The nanobody covered a largely helical surface on an HTH luxR-type domain-containing protein from Streptomyces, where nonpolar side chains and an exposed tryptophan lay among charged residues. Every structure and outcome here was predicted, with no binding measurement behind it.

Target sequence: MAAGDAVITPGLTRALIDAVRQQRTTHPLHQASGLDTLTGREHDVLIAAASGWSNAEIAERLSIAPTTVKTHVSNILAKIGARARVQAVAFAYESGLIRPAA

Starting nanobody: EVQLQASGGGLVQAGGSLRLSCAASRSILINHLYGWYRQAPGKQRELVASIFGISTETYPDSVKGRFAISRDNAENTVYLQMNSLKPEDTAVYYCNTEITPRLSFWGQGTQVTVSS

Numbering runs sequentially along each chain, without an antibody scheme. Edited positions belong to the nanobody, and the residues they touch belong to the target. At the start, CDR2 lay against the helix bearing the target's G40, D44 and I47, while CDR1 and CDR3 met around its W53 and R61. Each design was made from, and compared with, the best so far, called the parent sequence.

The first design combined N to S at position 31, G to H at position 53 and T to H at position 56. N31 and G53 had only grazed the target, whereas T56 hydrogen-bonded to R41 and D44 and rested on L62. The design scored far below the parent sequence, and no reliable binding geometry emerged. Histidine rings may have crowded the helix, though no edit was tested alone.

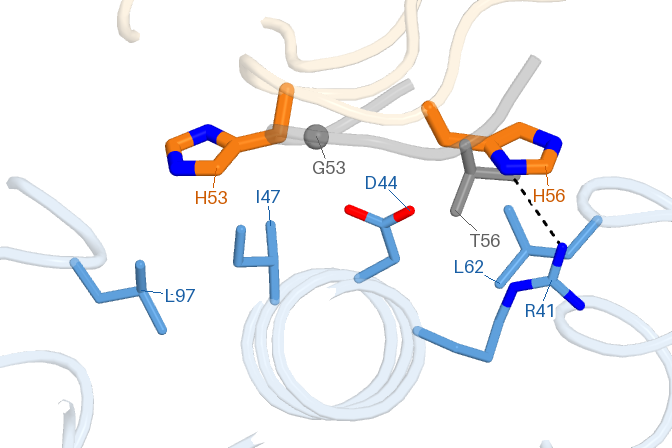
T to H at position 56 and G to H at position 53 near target R41, D44, I47 and L62, with old side chains gray, new ones orange and target residues blue. Dashes in these pictures mark polar contacts in a single prediction; only those that persist from model to model count as bonds in the text.

Next came R to P at position 26, F to R at position 52 and S to A at position 55. R26 had no lasting contact, F52 lay against D44, I47, A48, W53 and L62, and S55 hydrogen-bonded to D44 and the G40 backbone. Predicted affinity decreased sharply, and the complex could not be modelled with confidence. Placing a charge in a mostly nonpolar hollow and removing a bonding hydroxyl were both plausible costs.

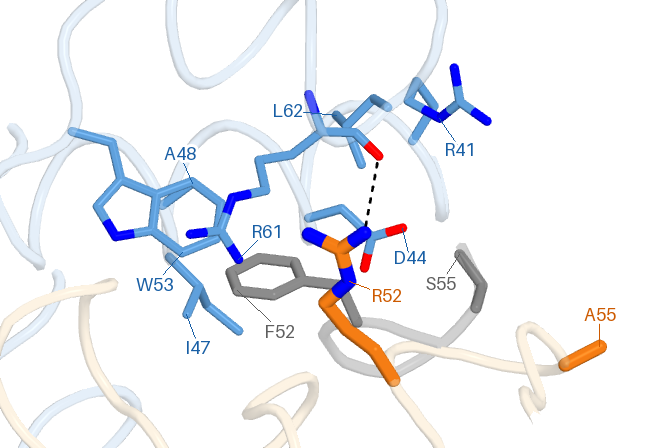
F to R at position 52 and S to A at position 55, with target D44, I47, A48, W53 and L62.

A single edit, L to E at position 33, replaced a CDR1 leucine that leaned on W53 and R61. It was predicted to be strongly deleterious, leaving no dependable pose. Although glutamate can pair with arginine, this spot probably needed a nonpolar surface, and shielding a carboxylate from water is costly.

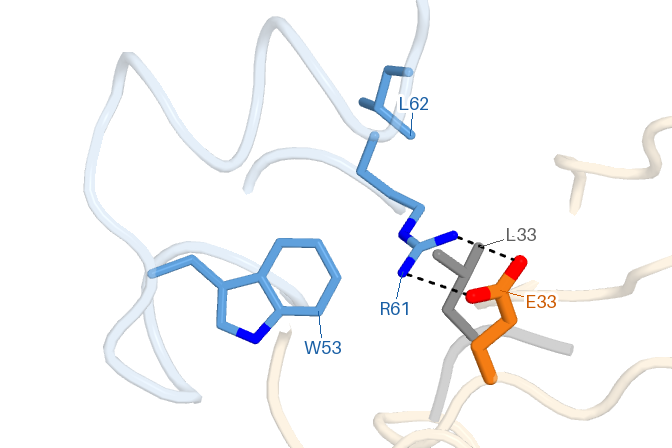
L to E at position 33, with target W53, R61 and L62.

Within CDR2, one design joined F to I at position 52, G to S at position 53 and S to N at position 55. F52 had filled the hollow, G53 skimmed D44 and I47, and S55 bonded to G40 and D44. The result was predicted to bind much worse and had no trustworthy placement. The loop may depend on exact shape, since even retaining a nonpolar residue at 52 and a polar one at 55 did not suffice in this combination.

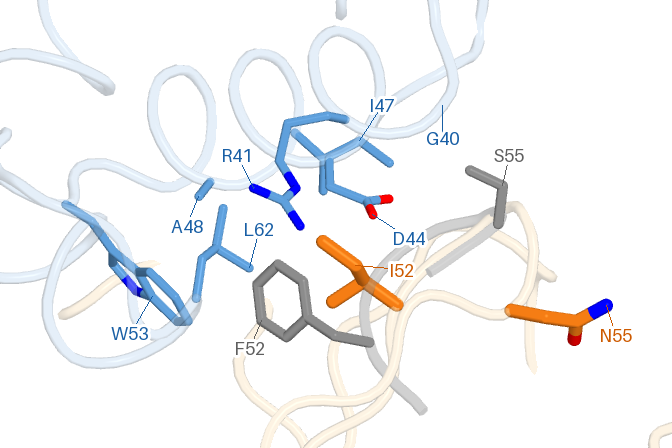
F to I at position 52 and S to N at position 55, with target G40, D44, I47, W53 and L62.

The edit L to E at position 29 changed a CDR1 residue with no persistent target contact. It was predicted to be beneficial, and this design became the parent sequence. The glutamate made no stable contact either, so direct interactions did not explain the gain. A charged side chain may simply have suited an exposed position.

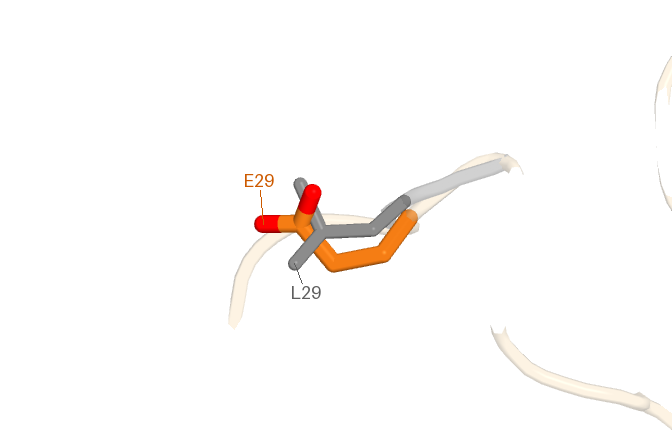
L to E at position 29, with no target residue near enough to be drawn.

G to E at position 53 was then tried alone, where the glycine barely brushed D44 and I47. Predicted affinity decreased steeply, and no convincing pose was found. Glycine's slight contact may have concealed a need for smallness or an unusual backbone turn, and glutamate would also have brought negative charge toward the target's D44.

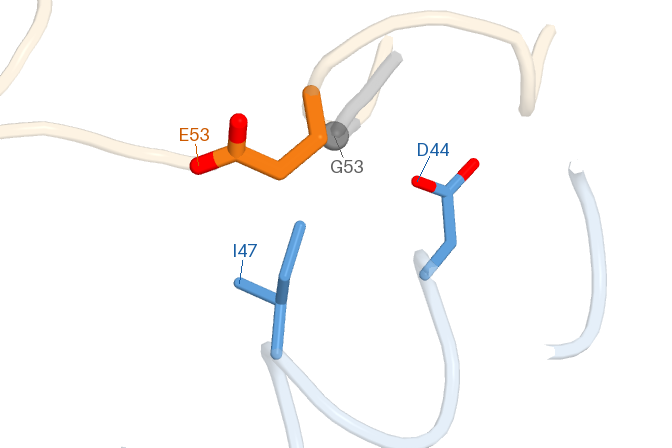
G to E at position 53, laid onto the earlier design's pose, with target D44 and I47.

Another design carried G to W at position 53, I to L at position 54, S to A at position 55 and R to W at position 102. G53 sat close to the helix, I54 touched H43 and bonded through its backbone to D44, S55 bonded to G40 and D44, and R102 formed a salt bridge with E57. The set was predicted to be very harmful, with no well-defined complex. Bulk at 53 fitted the earlier pattern, but lost polar bonds could also have contributed.

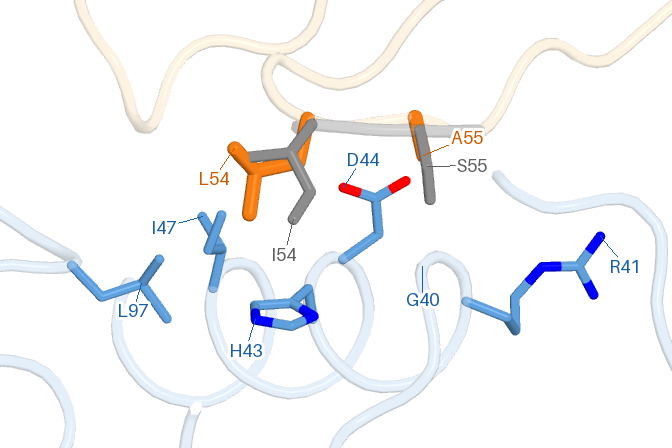
I to L at position 54 and S to A at position 55, with target G40, H43, D44 and I47.

N to M at position 31 and T to Q at position 58 were paired with P to T at position 101 and R to Y at position 102. In the parent sequence, N31 hydrogen-bonded to S51, T58 grazed L62 and S63, P101 touched W53, E57 and R61, and R102 paired with E57. This design scored below it. M31 reached I98, and Q58 lay on L62 while bonding to S63 and the R61 backbone. However, T101 retained only E57 and Y102 had no regular partner, so the lost interactions apparently outweighed the new ones.

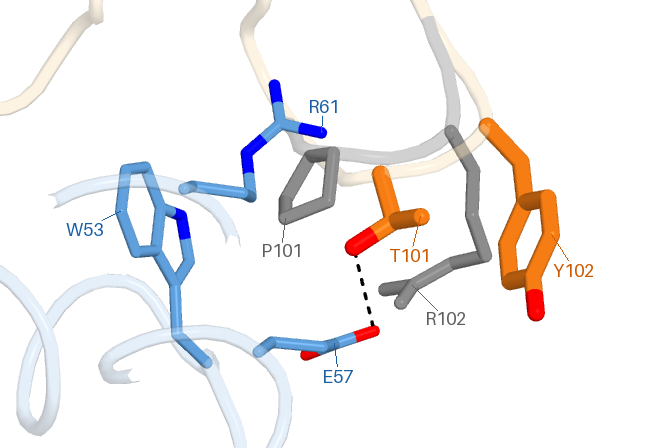
P to T at position 101 and R to Y at position 102, with target W53, E57 and R61.

The following design made T to I at position 58, T to N at position 100 and R to K at position 102. T58 had scarcely reached L62 and S63, T100 had no consistent contact, and R102 held E57. Predicted affinity increased, and all three edits were carried forward. I58 settled against L62 and S63, N100 brushed W53 and K102 kept the salt bridge, although T56 lost its packing against D44. Better nonpolar cover of L62 was a likely contributor, but was not isolated.

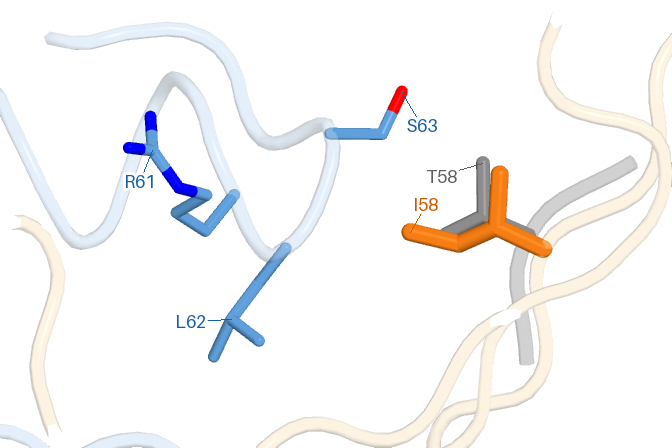
T to I at position 58, with target R61, L62 and S63.

H to Y at position 32 and Y to F at position 34 then accompanied E to F at position 98 and L to G at position 103. Of the old residues, only E98 engaged the target, in a salt bridge with R61. The design was predicted to bind better and became the parent sequence. F98 lay against both W53 and R61, while the other new residues stayed clear. Elsewhere, L33 regained contact with W53, N100 bonded to the backbone of S51 and G52, and P101 let go. An aromatic ring suits both tryptophan and arginine's flat end, though the other edits may have helped reshape the loops.

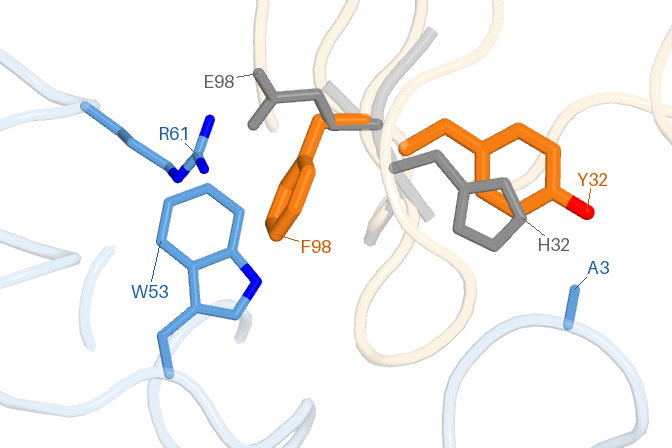
E to F at position 98 and H to Y at position 32, with target A3, W53 and R61.

A further design brought F to M at position 52, I to H at position 54, T to R at position 56 and F to H at position 98. F52 occupied the hollow, I54 covered G40 and H43, T56 bonded to D44, and F98 lay on W53 and R61. It scored far below the parent sequence, without a credible pose. Losing both phenylalanines probably weakened the nonpolar core, although the blame could not be divided.

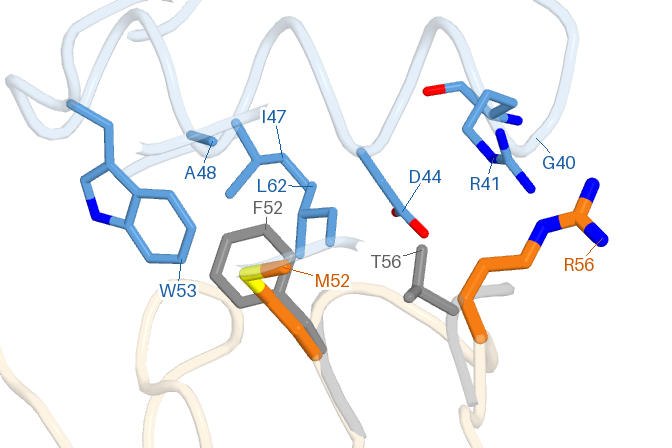
F to M at position 52 and T to R at position 56, laid onto the earlier design's pose, with target R41, D44, I47, W53 and L62.

Starting residues returned with Y to H at position 32, I to T at position 58, F to E at position 98 and K to R at position 102. Y32 and K102 now lacked stable contacts, while I58 covered L62 and S63, and F98 covered W53 and R61. The reversal was predicted to be deleterious. E98 recovered its salt bridge and T56 packed more closely, but T58 merely grazed the target and N100 lost its bond to G52. This supported the value of nonpolar packing at 58 and 98 without separating them.

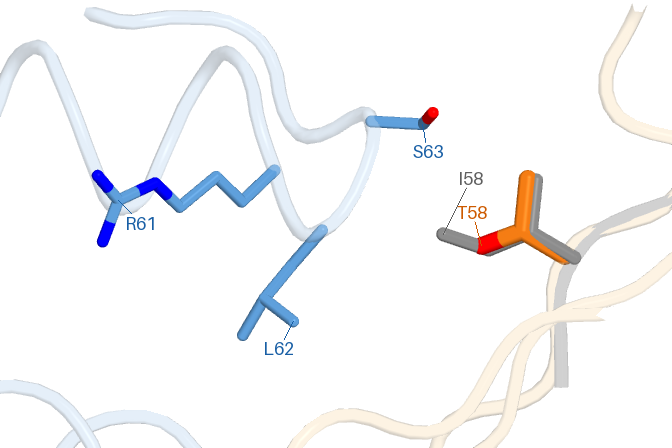
I to T at position 58, with target R61, L62 and S63.

I to F at position 30, N to G at position 31 and Y to S at position 32 were combined with T to S at position 56. I30 had rested on I47, N31 bonded to S51, Y32 had no partner, and T56 bonded to D44. Predicted affinity decreased greatly. F30 still met I47 and S56 still bonded to D44, but G31 lost the S51 bond. That loss and a looser CDR1 were possible causes.

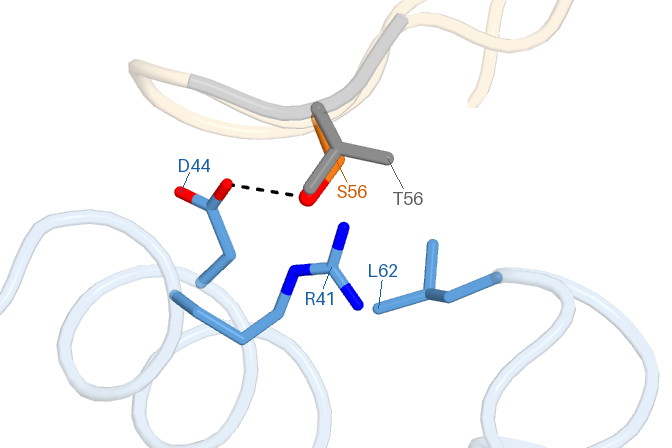
T to S at position 56, with target R41, D44 and L62.

Another set comprised Y to L at position 32, S to T at position 55, N to A at position 100 and P to V at position 101. Y32 and P101 were free of the target, S55 bonded to G40 and D44, and N100 bonded to the S51 and G52 backbone beside W53. It was predicted to bind far worse. T55 preserved serine's contacts, but A100 only leaned on G52. The N31 bond to S51 also vanished, as did a salt bridge that E29 had by then formed with R99. Removing the asparagine amide may have loosened this whole edge.

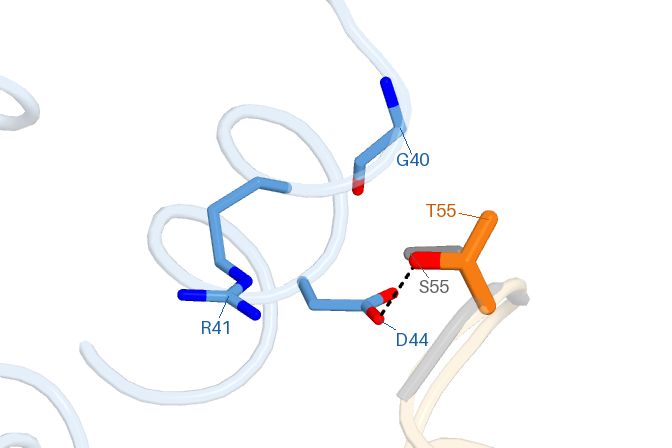
S to T at position 55, with target G40, R41 and D44.

E to N at position 29, T to Y at position 56 and N to R at position 100 altered residues that held, respectively, R99, D44 and the S51 and G52 backbone. The combination was predicted to be strongly harmful. Y56 spread across R41, D44, L62 and I64, and R100 formed a salt bridge with E57 while keeping the G52 bond. Yet the R99 salt bridge, the side-chain bond from 56 to D44 and the bond from 100 to S51 disappeared. Broader contact seemingly could not replace these specific pairings.

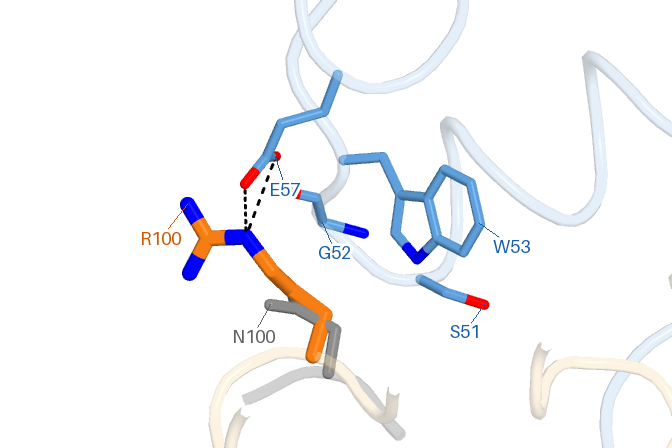
N to R at position 100, with target S51, G52, W53 and E57.

I to Y at position 54 and S to T at position 55 came with N to T at position 100 and G to R at position 103. I54 had covered G40 and H43, S55 bonded to G40 and D44, N100 held the S51 and G52 backbone, and G103 made no contact. The design scored below the parent sequence. Its pose shifted, with Y54 moving onto I47, T55 keeping the same bonds, and T100 and R103 lacking steady partners. The lost asparagine bonds and the displacement may both have mattered.

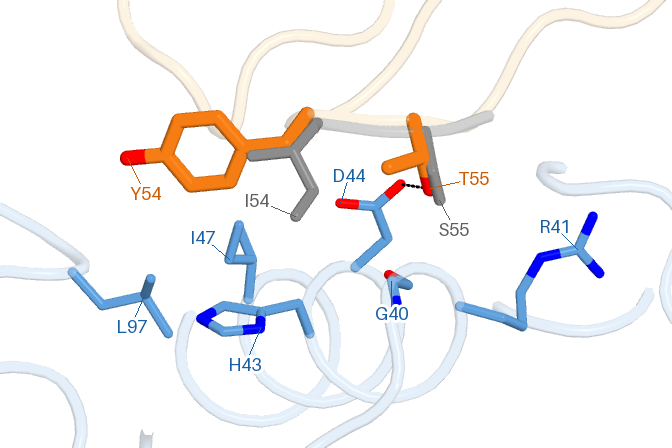
S to T at position 55 and I to Y at position 54, with target G40, H43, D44 and I47.

L to P at position 33 was tried with N to S at position 100 and K to R at position 102. L33 had touched W53 and R61, N100 bonded to S51 and G52, and K102 was unengaged. The design was predicted to bind much worse. P33 kept only W53, S100 exchanged the S51 bond for one to E57, and R102 remained free. Proline probably covered less surface and may have strained CDR1.

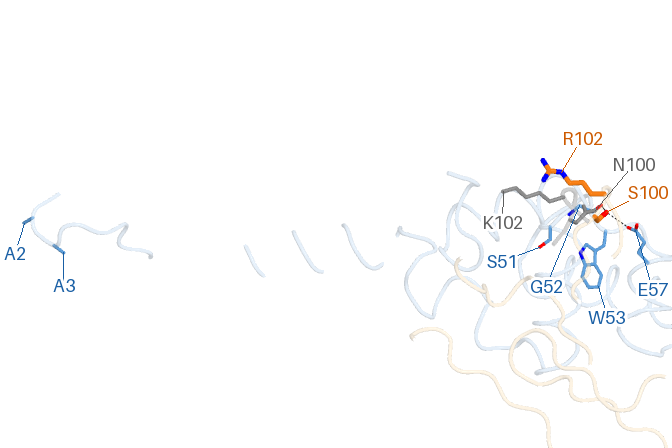
N to S at position 100 and K to R at position 102, with target S51, G52, W53 and E57.

The best design overall carried E29, Y32, F34, I58, F98, N100, K102 and G103. It scored far above the starting nanobody, with a confidently predicted interface.

Final nanobody: EVQLQASGGGLVQAGGSLRLSCAASRSIEINYLFGWYRQAPGKQRELVASIFGISTEIYPDSVKGRFAISRDNAENTVYLQMNSLKPEDTAVYYCNTFINPKGSFWGQGTQVTVSS

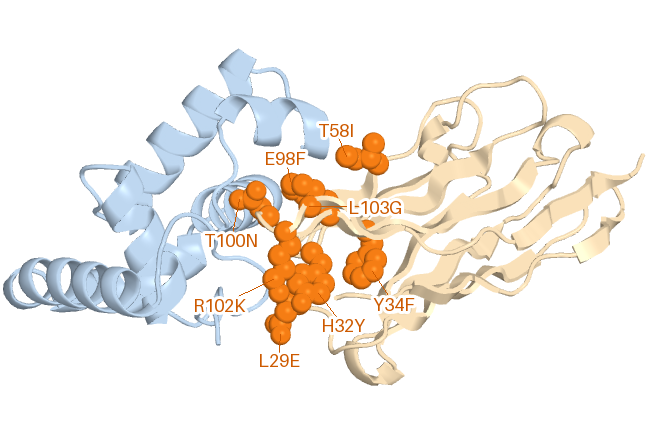
The whole final complex, with the target pale blue, the nanobody pale orange and side chains that differ from the start as orange spheres.

The predictions favored a nonpolar center, with nanobody F52 in the hollow between the target's I47, A48, W53 and L62, L33 and F98 against W53 and R61, I30 on I47, I54 on G40 and H43, and I58 on L62. Around it they favored compact polar side chains: hydroxyls at 55 and 56 for the target's D44, and asparagines at 31 and 100 for S51 and the adjoining backbone. Glutamate was preferred to leucine at 29, within eventual reach of the target's R99. The clearest things to avoid were glutamate at 33 or 53, each tested alone. Evidence from combined edits also argued against any side chain at 53, replacing F52 or N100, and trading well-placed hydrogen bonds for bulk.